A loop leucine, with both its greasy side chain and its backbone within a binder's reach, lies at the heart of this site on a DUF2703 domain-containing protein.

Target sequence: MEIELLYTEDCPWYQTVLKYLEEIVKEKKLDIPVKMLKIKSDDDAVKHRFTGSPTARGNGQDIDFAAQEKEIVSMGCRLYLEGDKISNLPSKEMIRRAIESYIQGTSN

Starting minibinder, 81 residues: GNIEIVEIRQNNVRLAALEVLENIQKAWKKGKPEMKAILYRKEKDKKIIKEHKEYIEKQKKKFIKEQKIGMEVELEIRQEN

Predicted complex (target, then binder):
Amino acid sequence: MEIELLYTEDCPWYQTVLKYLEEIVKEKKLDIPVKMLKIKSDDDAVKHRFTGSPTARGNGQDIDFAAQEKEIVSMGCRLYLEGDKISNLPSKEMIRRAIESYIQGTSN
Amino acid sequence: GNIEIVEIRQNNVRLAALEVLENIQKAWKKGKPEMKAILYRKEKDKKIIKEHKEYIEKQKKKFIKEQKIGMEVELEIRQEN
Repeated sequence: MEIELLYTEDCPWYQTVLKYLEEIVKEKKLDIPVKMLKIKSDDDAVKHRFTGSPTARGNGQDIDFAAQEKEIVSMGCRLYLEGDKISNLPSKEMIRRAIESYIQGTSN
Repeated sequence: GNIEIVEIRQNNVRLAALEVLENIQKAWKKGKPEMKAILYRKEKDKKIIKEHKEYIEKQKKKFIKEQKIGMEVELEIRQEN
């Protein structure tokens, strides 16, 4: 299992997402680092198929399962929709559910 | 000019709304006083198109108000043929 956090400095919400990722990795007793990937240019964004800051992925899959078909490459600040709530970052519960799904996908 | 024009090709209504809002943020950060979003849809059912436009307009108005964005934003839906 690989966990990546892609971000730009202009959108500071990645710091909270990193905190959530590290807490959940520890909570689930996964001995894996979070790979930090700073996106510095439009070319970097294209190379990594970056859909806005912050983006978190497990095994290349976006932790927001409802946004899997998002294809627009952007250096901008990404928004997340959970129910009717729009936020600058995914909730800790969205991240937890995604990581739990990745664990179950690899367990058998 | 002073008008940011963006074209959005997204058939998922929730993702389309988010793309409109993300572009509003981007244009506002650039200091643009106006934005026009042109959303291309493959949907042909007129009732569904109207419902989706109303949903996106609602999310747009709420976001602009909550974020205190002083930008005029026009949304146009075009059918992709």

All structures and binding outcomes here are predictions, with no affinity measurements behind them.

The binder's first helix lays Leu18 and Leu21 against that leucine, target Leu79, and nearby strand residues, while Phe63 reaches it from the second helix. Arg14, Glu22 and Gln25 hydrogen-bond to the target's backbone. Residues belong to the binder unless marked as the target's, and each mutant is compared with the template, the best design so far.

What does Arg14→Ala/Glu22→Val do in the first helix?

Result: The mutant ranks far worse and cannot be placed reliably. Arg14 had touched target Leu81 and bonded to the backbone of target Gly83; Glu22 had paired with target Lys70 and bonded to the backbone of target Leu79. Neither new side chain can hydrogen-bond, so either loss could be responsible.

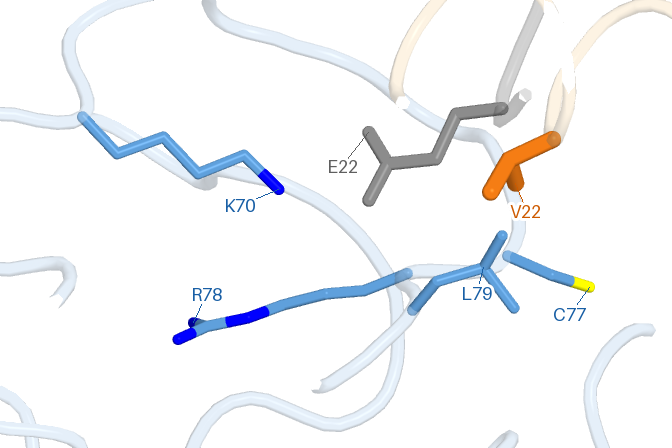
Glu22→Val overlaid on the template's pose, with the old side chain gray, the new orange, and target Lys70, Arg78 and Leu79 blue. The close-ups each come from a single predicted structure, whose polar contacts are dashed; a bond that most other predictions lack is treated as absent in the text.

How does Gln59→Met/Lys62→Arg fare in the second helix?

Result: It ranks better and becomes the template. Marginal contacts firm up: Met59 rests against target Ile86, and Arg62 bonds to the backbone of target Asp84. Phe63 also reaches target Ile86. Both added packing and the new hydrogen bond may contribute.

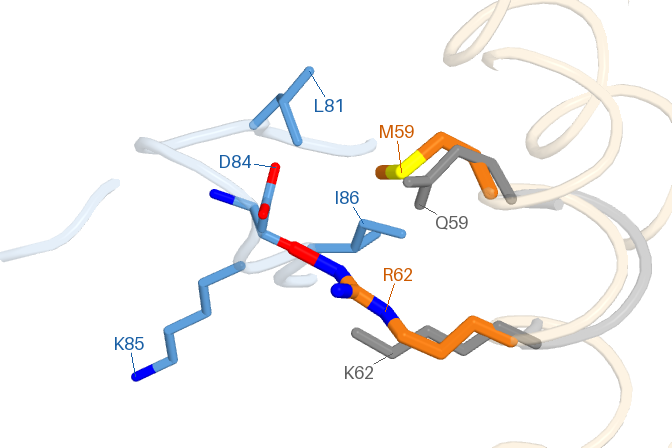
Gln59→Met/Lys62→Arg beside target Asp84 and Ile86.

What follows from Glu22→Gln/Asn23→Lys?

Result: Predicted binding is far worse, with no dependable pose. Asn23 had no steady contact, whereas Glu22 lay against target Arg78 and Leu79. Glutamine keeps the shape but loses the charge, which suggests that the carboxylate matters, though the added lysine may also hurt.

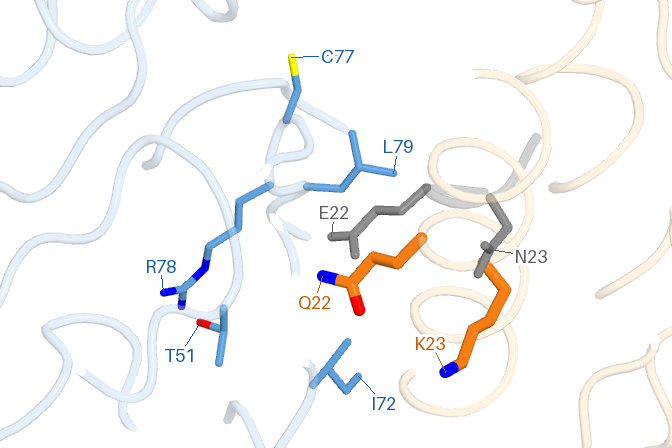
Glu22→Gln/Asn23→Lys near target Arg78 and Leu79.

And two aromatics in the first helix, Glu19→Phe/Glu22→Trp?

Result: This mutant ranks far worse, and its placement is uncertain. Glu19 only grazed target Ile72, so the likelier cost is exchanging Glu22's backbone bond for a bulky ring.

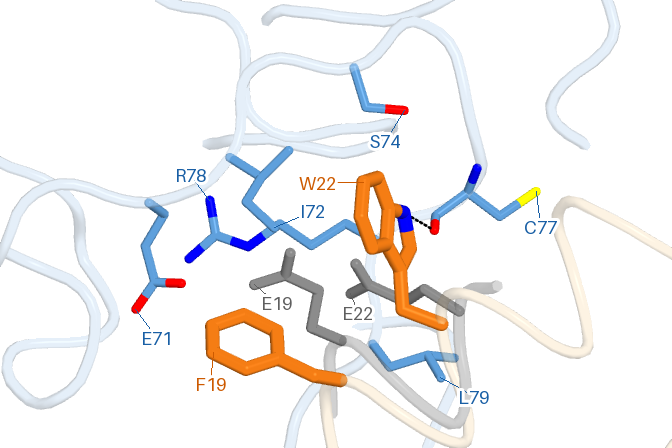
Glu19→Phe/Glu22→Trp with target Ile72, Arg78 and Leu79.

How does Gln10→Arg/Arg62→Gln compare?

Result: It ranks far worse. Strand position 10 stays at the fringe, and Gln62 keeps the bond to target Asp84, which gains a salt bridge from Lys58 and packing from Met59. Glu22 loses its packing against target Arg78, and Gln25 against target Leu79. These mixed shifts do not readily explain so large a drop.

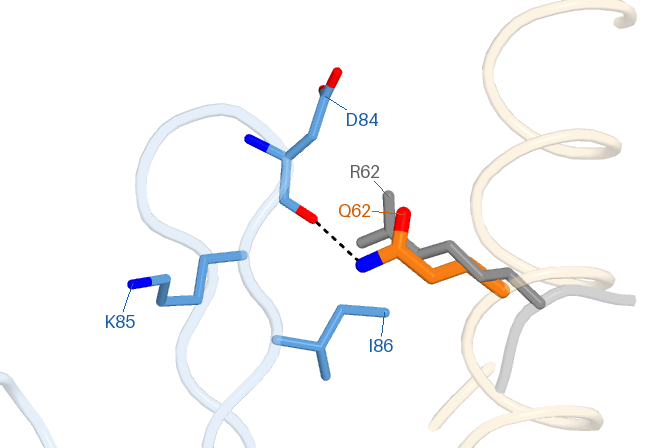
Arg62→Gln beside target Asp84, Lys85 and Ile86.

What happens with Gln10→Ala/Glu22→Arg?

Result: The mutant is predicted to bind far worse and finds no convincing fit. Gln10 hardly met the target. Reversing the charge at position 22, near target Lys70 and Arg78, plausibly adds repulsion while sacrificing the backbone bond.

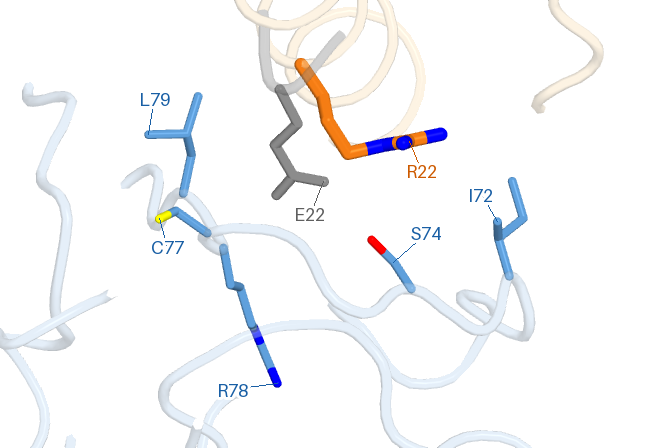
Glu22→Arg near target Cys77, Arg78 and Leu79.

Where does Asn12→Asp/Lys29→His rank?

Result: It ranks worse. Loop residue Asn12 had brushed target Glu69, and Lys29 in the first helix had brushed target Cys77; neither replacement holds a contact. Aspartate may be repelled by the target's glutamate.

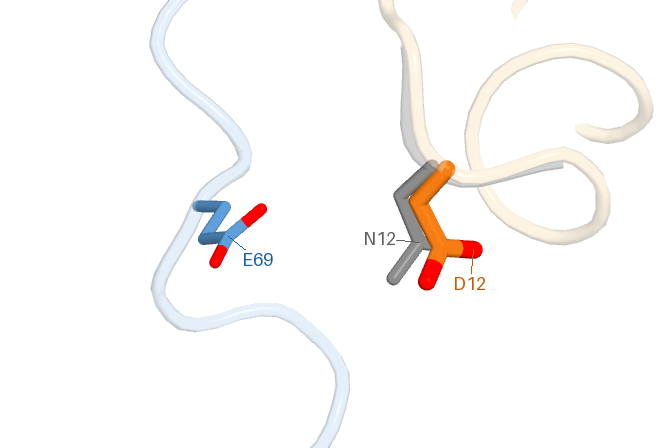
Asn12→Asp with target Glu69.

What about the nonpolar pair Glu22→Met/Gln25→Ile?

Result: Modelled binding is far worse, and the pose is unresolved. The old side chains bonded to the backbone of target Leu79 and Cys77, respectively. Nonpolar ones might still pack there but cannot supply those bonds.

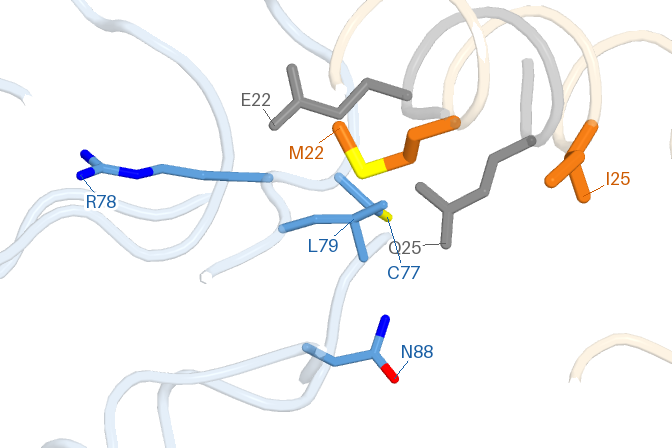
Glu22→Met/Gln25→Ile overlaid on the template's pose by target Cys77 and Leu79.

How does Glu22→Ile/Arg62→Gln, one replacement in each helix, turn out?

Result: It ranks far worse, without a trustworthy pose. Glutamine at 62 has already proved able to keep the modelled bond to target Asp84, so suspicion falls on losing the bond to target Leu79. Both Gln62 mutants rank poorly, however, so it is not cleared.

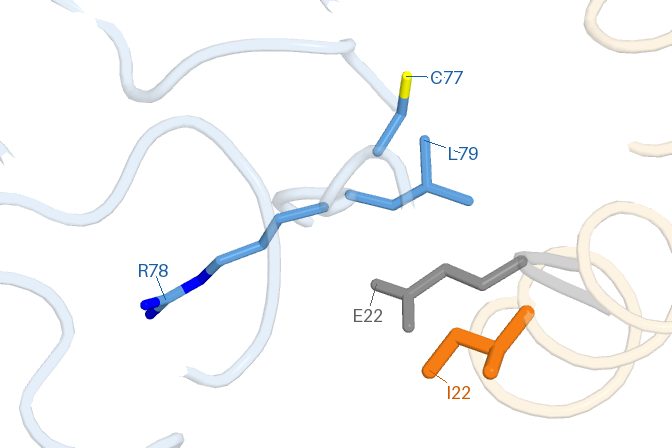
Glu22→Ile beside target Arg78 and Leu79.

What is the effect of Gln10→Arg/Arg14→Tyr?

Result: The mutant is expected to bind far worse, and no clear arrangement emerges. Tyrosine may be unable to copy Arg14's reach across target Leu81 to the backbone of target Gly83. Arg10, which replaces a glancing contact, also appears in an earlier poor mutant and may share the blame.

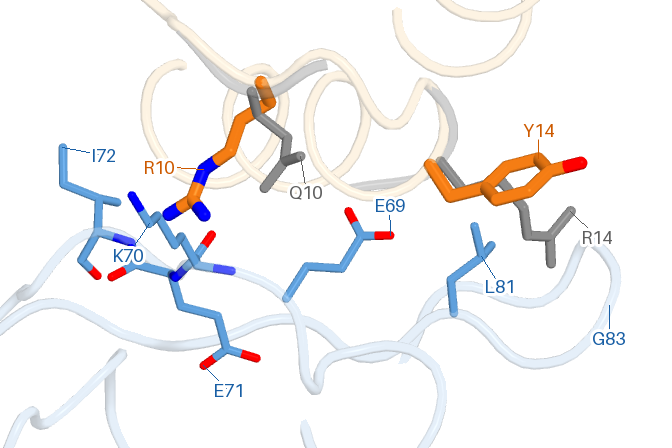
Gln10→Arg/Arg14→Tyr overlaid on the template's pose near target Glu69, Leu81 and Gly83.

What if one side chain shrinks and another grows, as in Leu18→Val/Tyr55→Trp?

Result: This mutant ranks better and is the new template. Val18 still touches target Leu79 and Leu81. In the second helix, Trp55 settles against target Leu81, which tyrosine only skimmed, and hydrogen-bonds to target Asp84, now also touched by Met59. The indole's broad face and NH plausibly help, though neither replacement is tested alone.

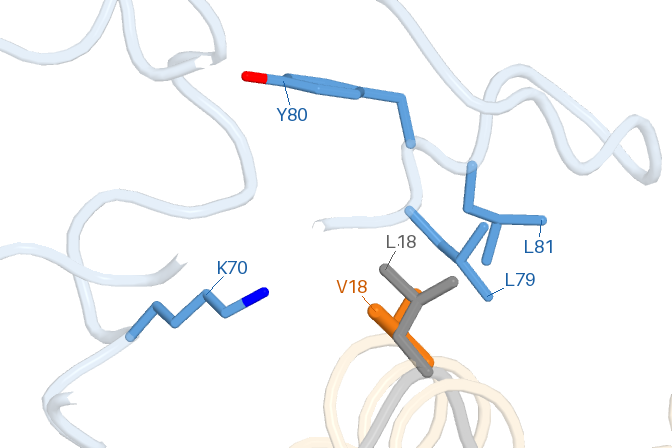
Leu18→Val with target Leu79 and Leu81.

How does this template respond to Glu22→Gln/Phe63→Arg?

Result: Predicted binding is far worse, with no settled pose. Glutamine cannot keep Glu22's salt bridge to target Lys70, and arginine brings a charge where Phe63 covered target Leu79 and Ile86. Either could be costly.

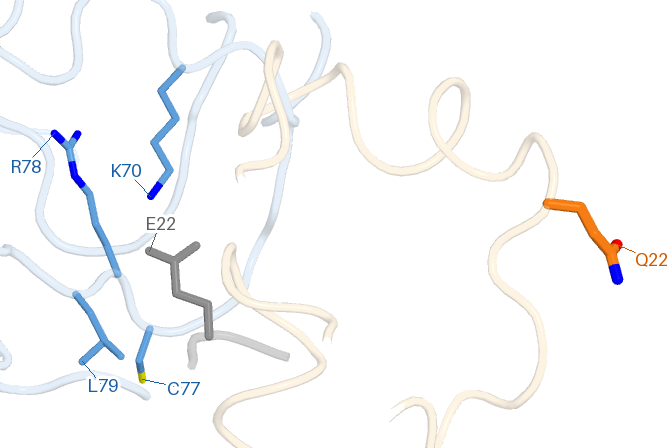
Glu22→Gln overlaid on the template's pose by target Lys70 and Leu79.

What comes of Met59→Ala/Arg62→Phe?

Result: It ranks far worse and cannot be positioned with confidence. Alanine is probably too short to reach target Asp84 and Ile86 as Met59 did, and a phenyl ring cannot make Arg62's hydrogen bond.

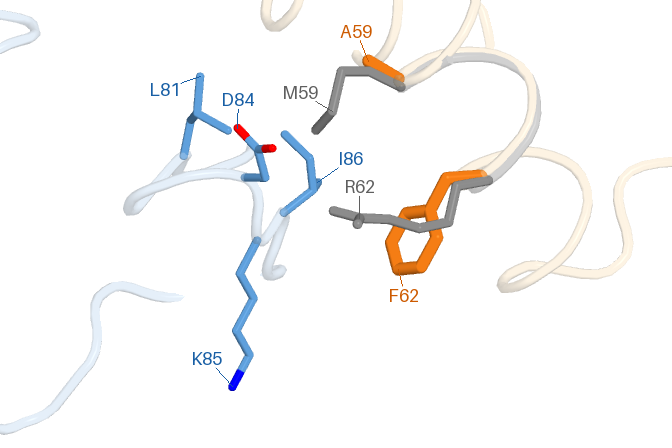
Met59→Ala/Arg62→Phe overlaid on the template's pose near target Asp84 and Ile86.

And Asn12→Phe/Glu22→Val?

Result: The mutant ranks far worse, its binding mode in doubt. Asn12 made only slight contact with target Glu69, so the simpler explanation is the loss of Glu22's polar links to target Lys70 and Leu79.

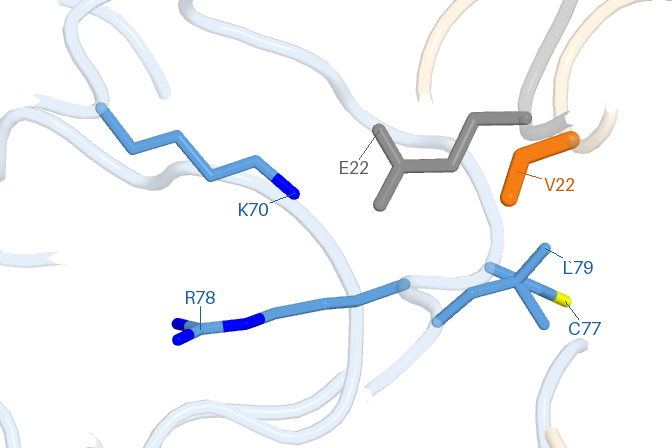
Glu22→Val overlaid on the template's pose beside target Lys70 and Leu79.

What does Leu15→Val/Phe63→Tyr change?

Result: Computed binding is far worse, and no reliable complex forms, although both replacements are conservative. Valine may fall short of target Ala67 and Glu69, where Leu15 rested, while tyrosine may push a hydroxyl against target Leu79 and Ile86.

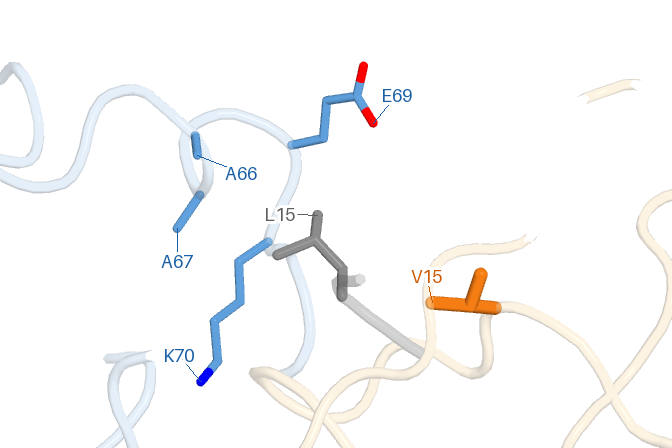
Leu15→Val overlaid on the template's pose by target Ala67 and Glu69.

How does Ala17→Leu/Pro33→Lys fare?

Result: It ranks better and is carried forward. Neither old residue had a steady contact. Leu17 now reaches from the first helix to target Leu81, while loop residue Lys33 stays off the interface and Gln25 stops packing against target Leu79. The new hydrophobic contact is the likelier cause, but a loop effect remains possible.

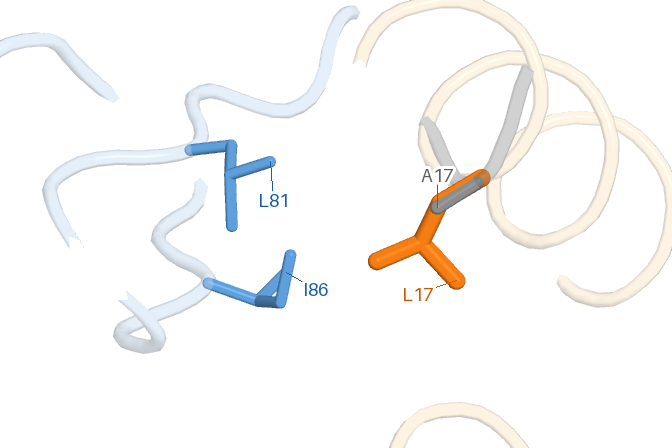
Ala17→Leu with target Leu81 and Ile86.

What does Leu21→Val/Lys29→Tyr do?

Result: The mutant is predicted to bind worse. Val21 keeps the contact with target Ile86 and adds target Leu79, but Val18 loses that leucine, and Tyr29 gives up a faint contact with target Cys77. These small trades offer no clear explanation.

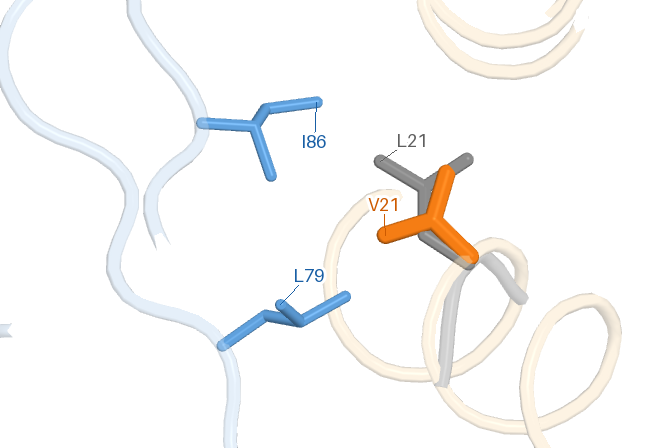
Leu21→Val beside target Leu79 and Ile86.

Where does Gln25→Ile/Lys29→Val stand?

Result: It ranks worse. Ile25 lies against target Leu79 but forfeits the backbone bond to target Cys77. Val29 loses the lysine's light touch there, and Asn12 loses a hydrogen bond to target Glu69. The added packing apparently does not repay these losses.

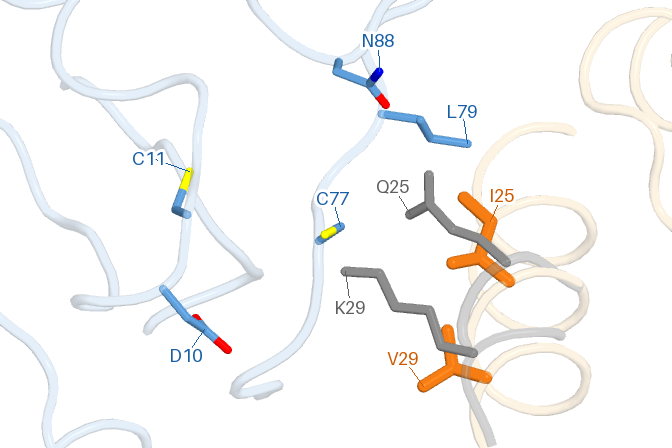
Gln25→Ile/Lys29→Val near target Cys77 and Leu79.

The best design overall carries Ala17→Leu/Leu18→Val/Pro33→Lys/Tyr55→Trp/Gln59→Met/Lys62→Arg. It ranks far better than the start, and its interface is predicted with confidence.

Final sequence: GNIEIVEIRQNNVRLALVEVLENIQKAWKKGKKEMKAILYRKEKDKKIIKEHKEWIEKMKKRFIKEQKIGMEVELEIRQEN

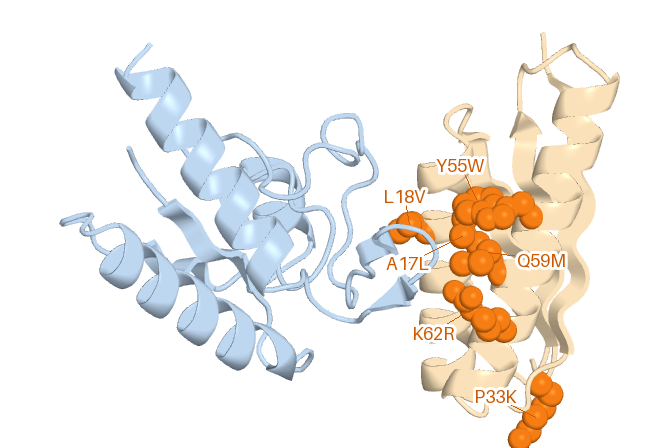
The final complex, with the target pale blue, the binder pale orange and the replaced side chains as orange spheres.

The predictions favor a binder that covers target Leu79, Leu81 and Ile86 with hydrophobic side chains, here Leu17, Val18, Leu21, Trp55 and Phe63, flanked by Leu15 against target Ala67 and Met59 against target Asp84. Around that patch they favor polar side chains that bond to the target's loop backbone: Arg14 to target Gly83, Gln25 to target Cys77, Arg62 to target Asp84, and especially Glu22 to target Leu79, with a salt bridge to target Lys70.

Every mutant lacking Glu22 ranks far worse, so replacing it is the clearest thing to avoid. Because replacements always come in pairs, other warnings are more tentative: the predictions disfavor giving up the remaining backbone bonds, shortening Leu15 or Met59, adding polarity at Phe63, and replacing Gln10 or Lys29. They favor keeping the existing anchors while extending nearby positions that make little contact toward the target's hydrophobic strands.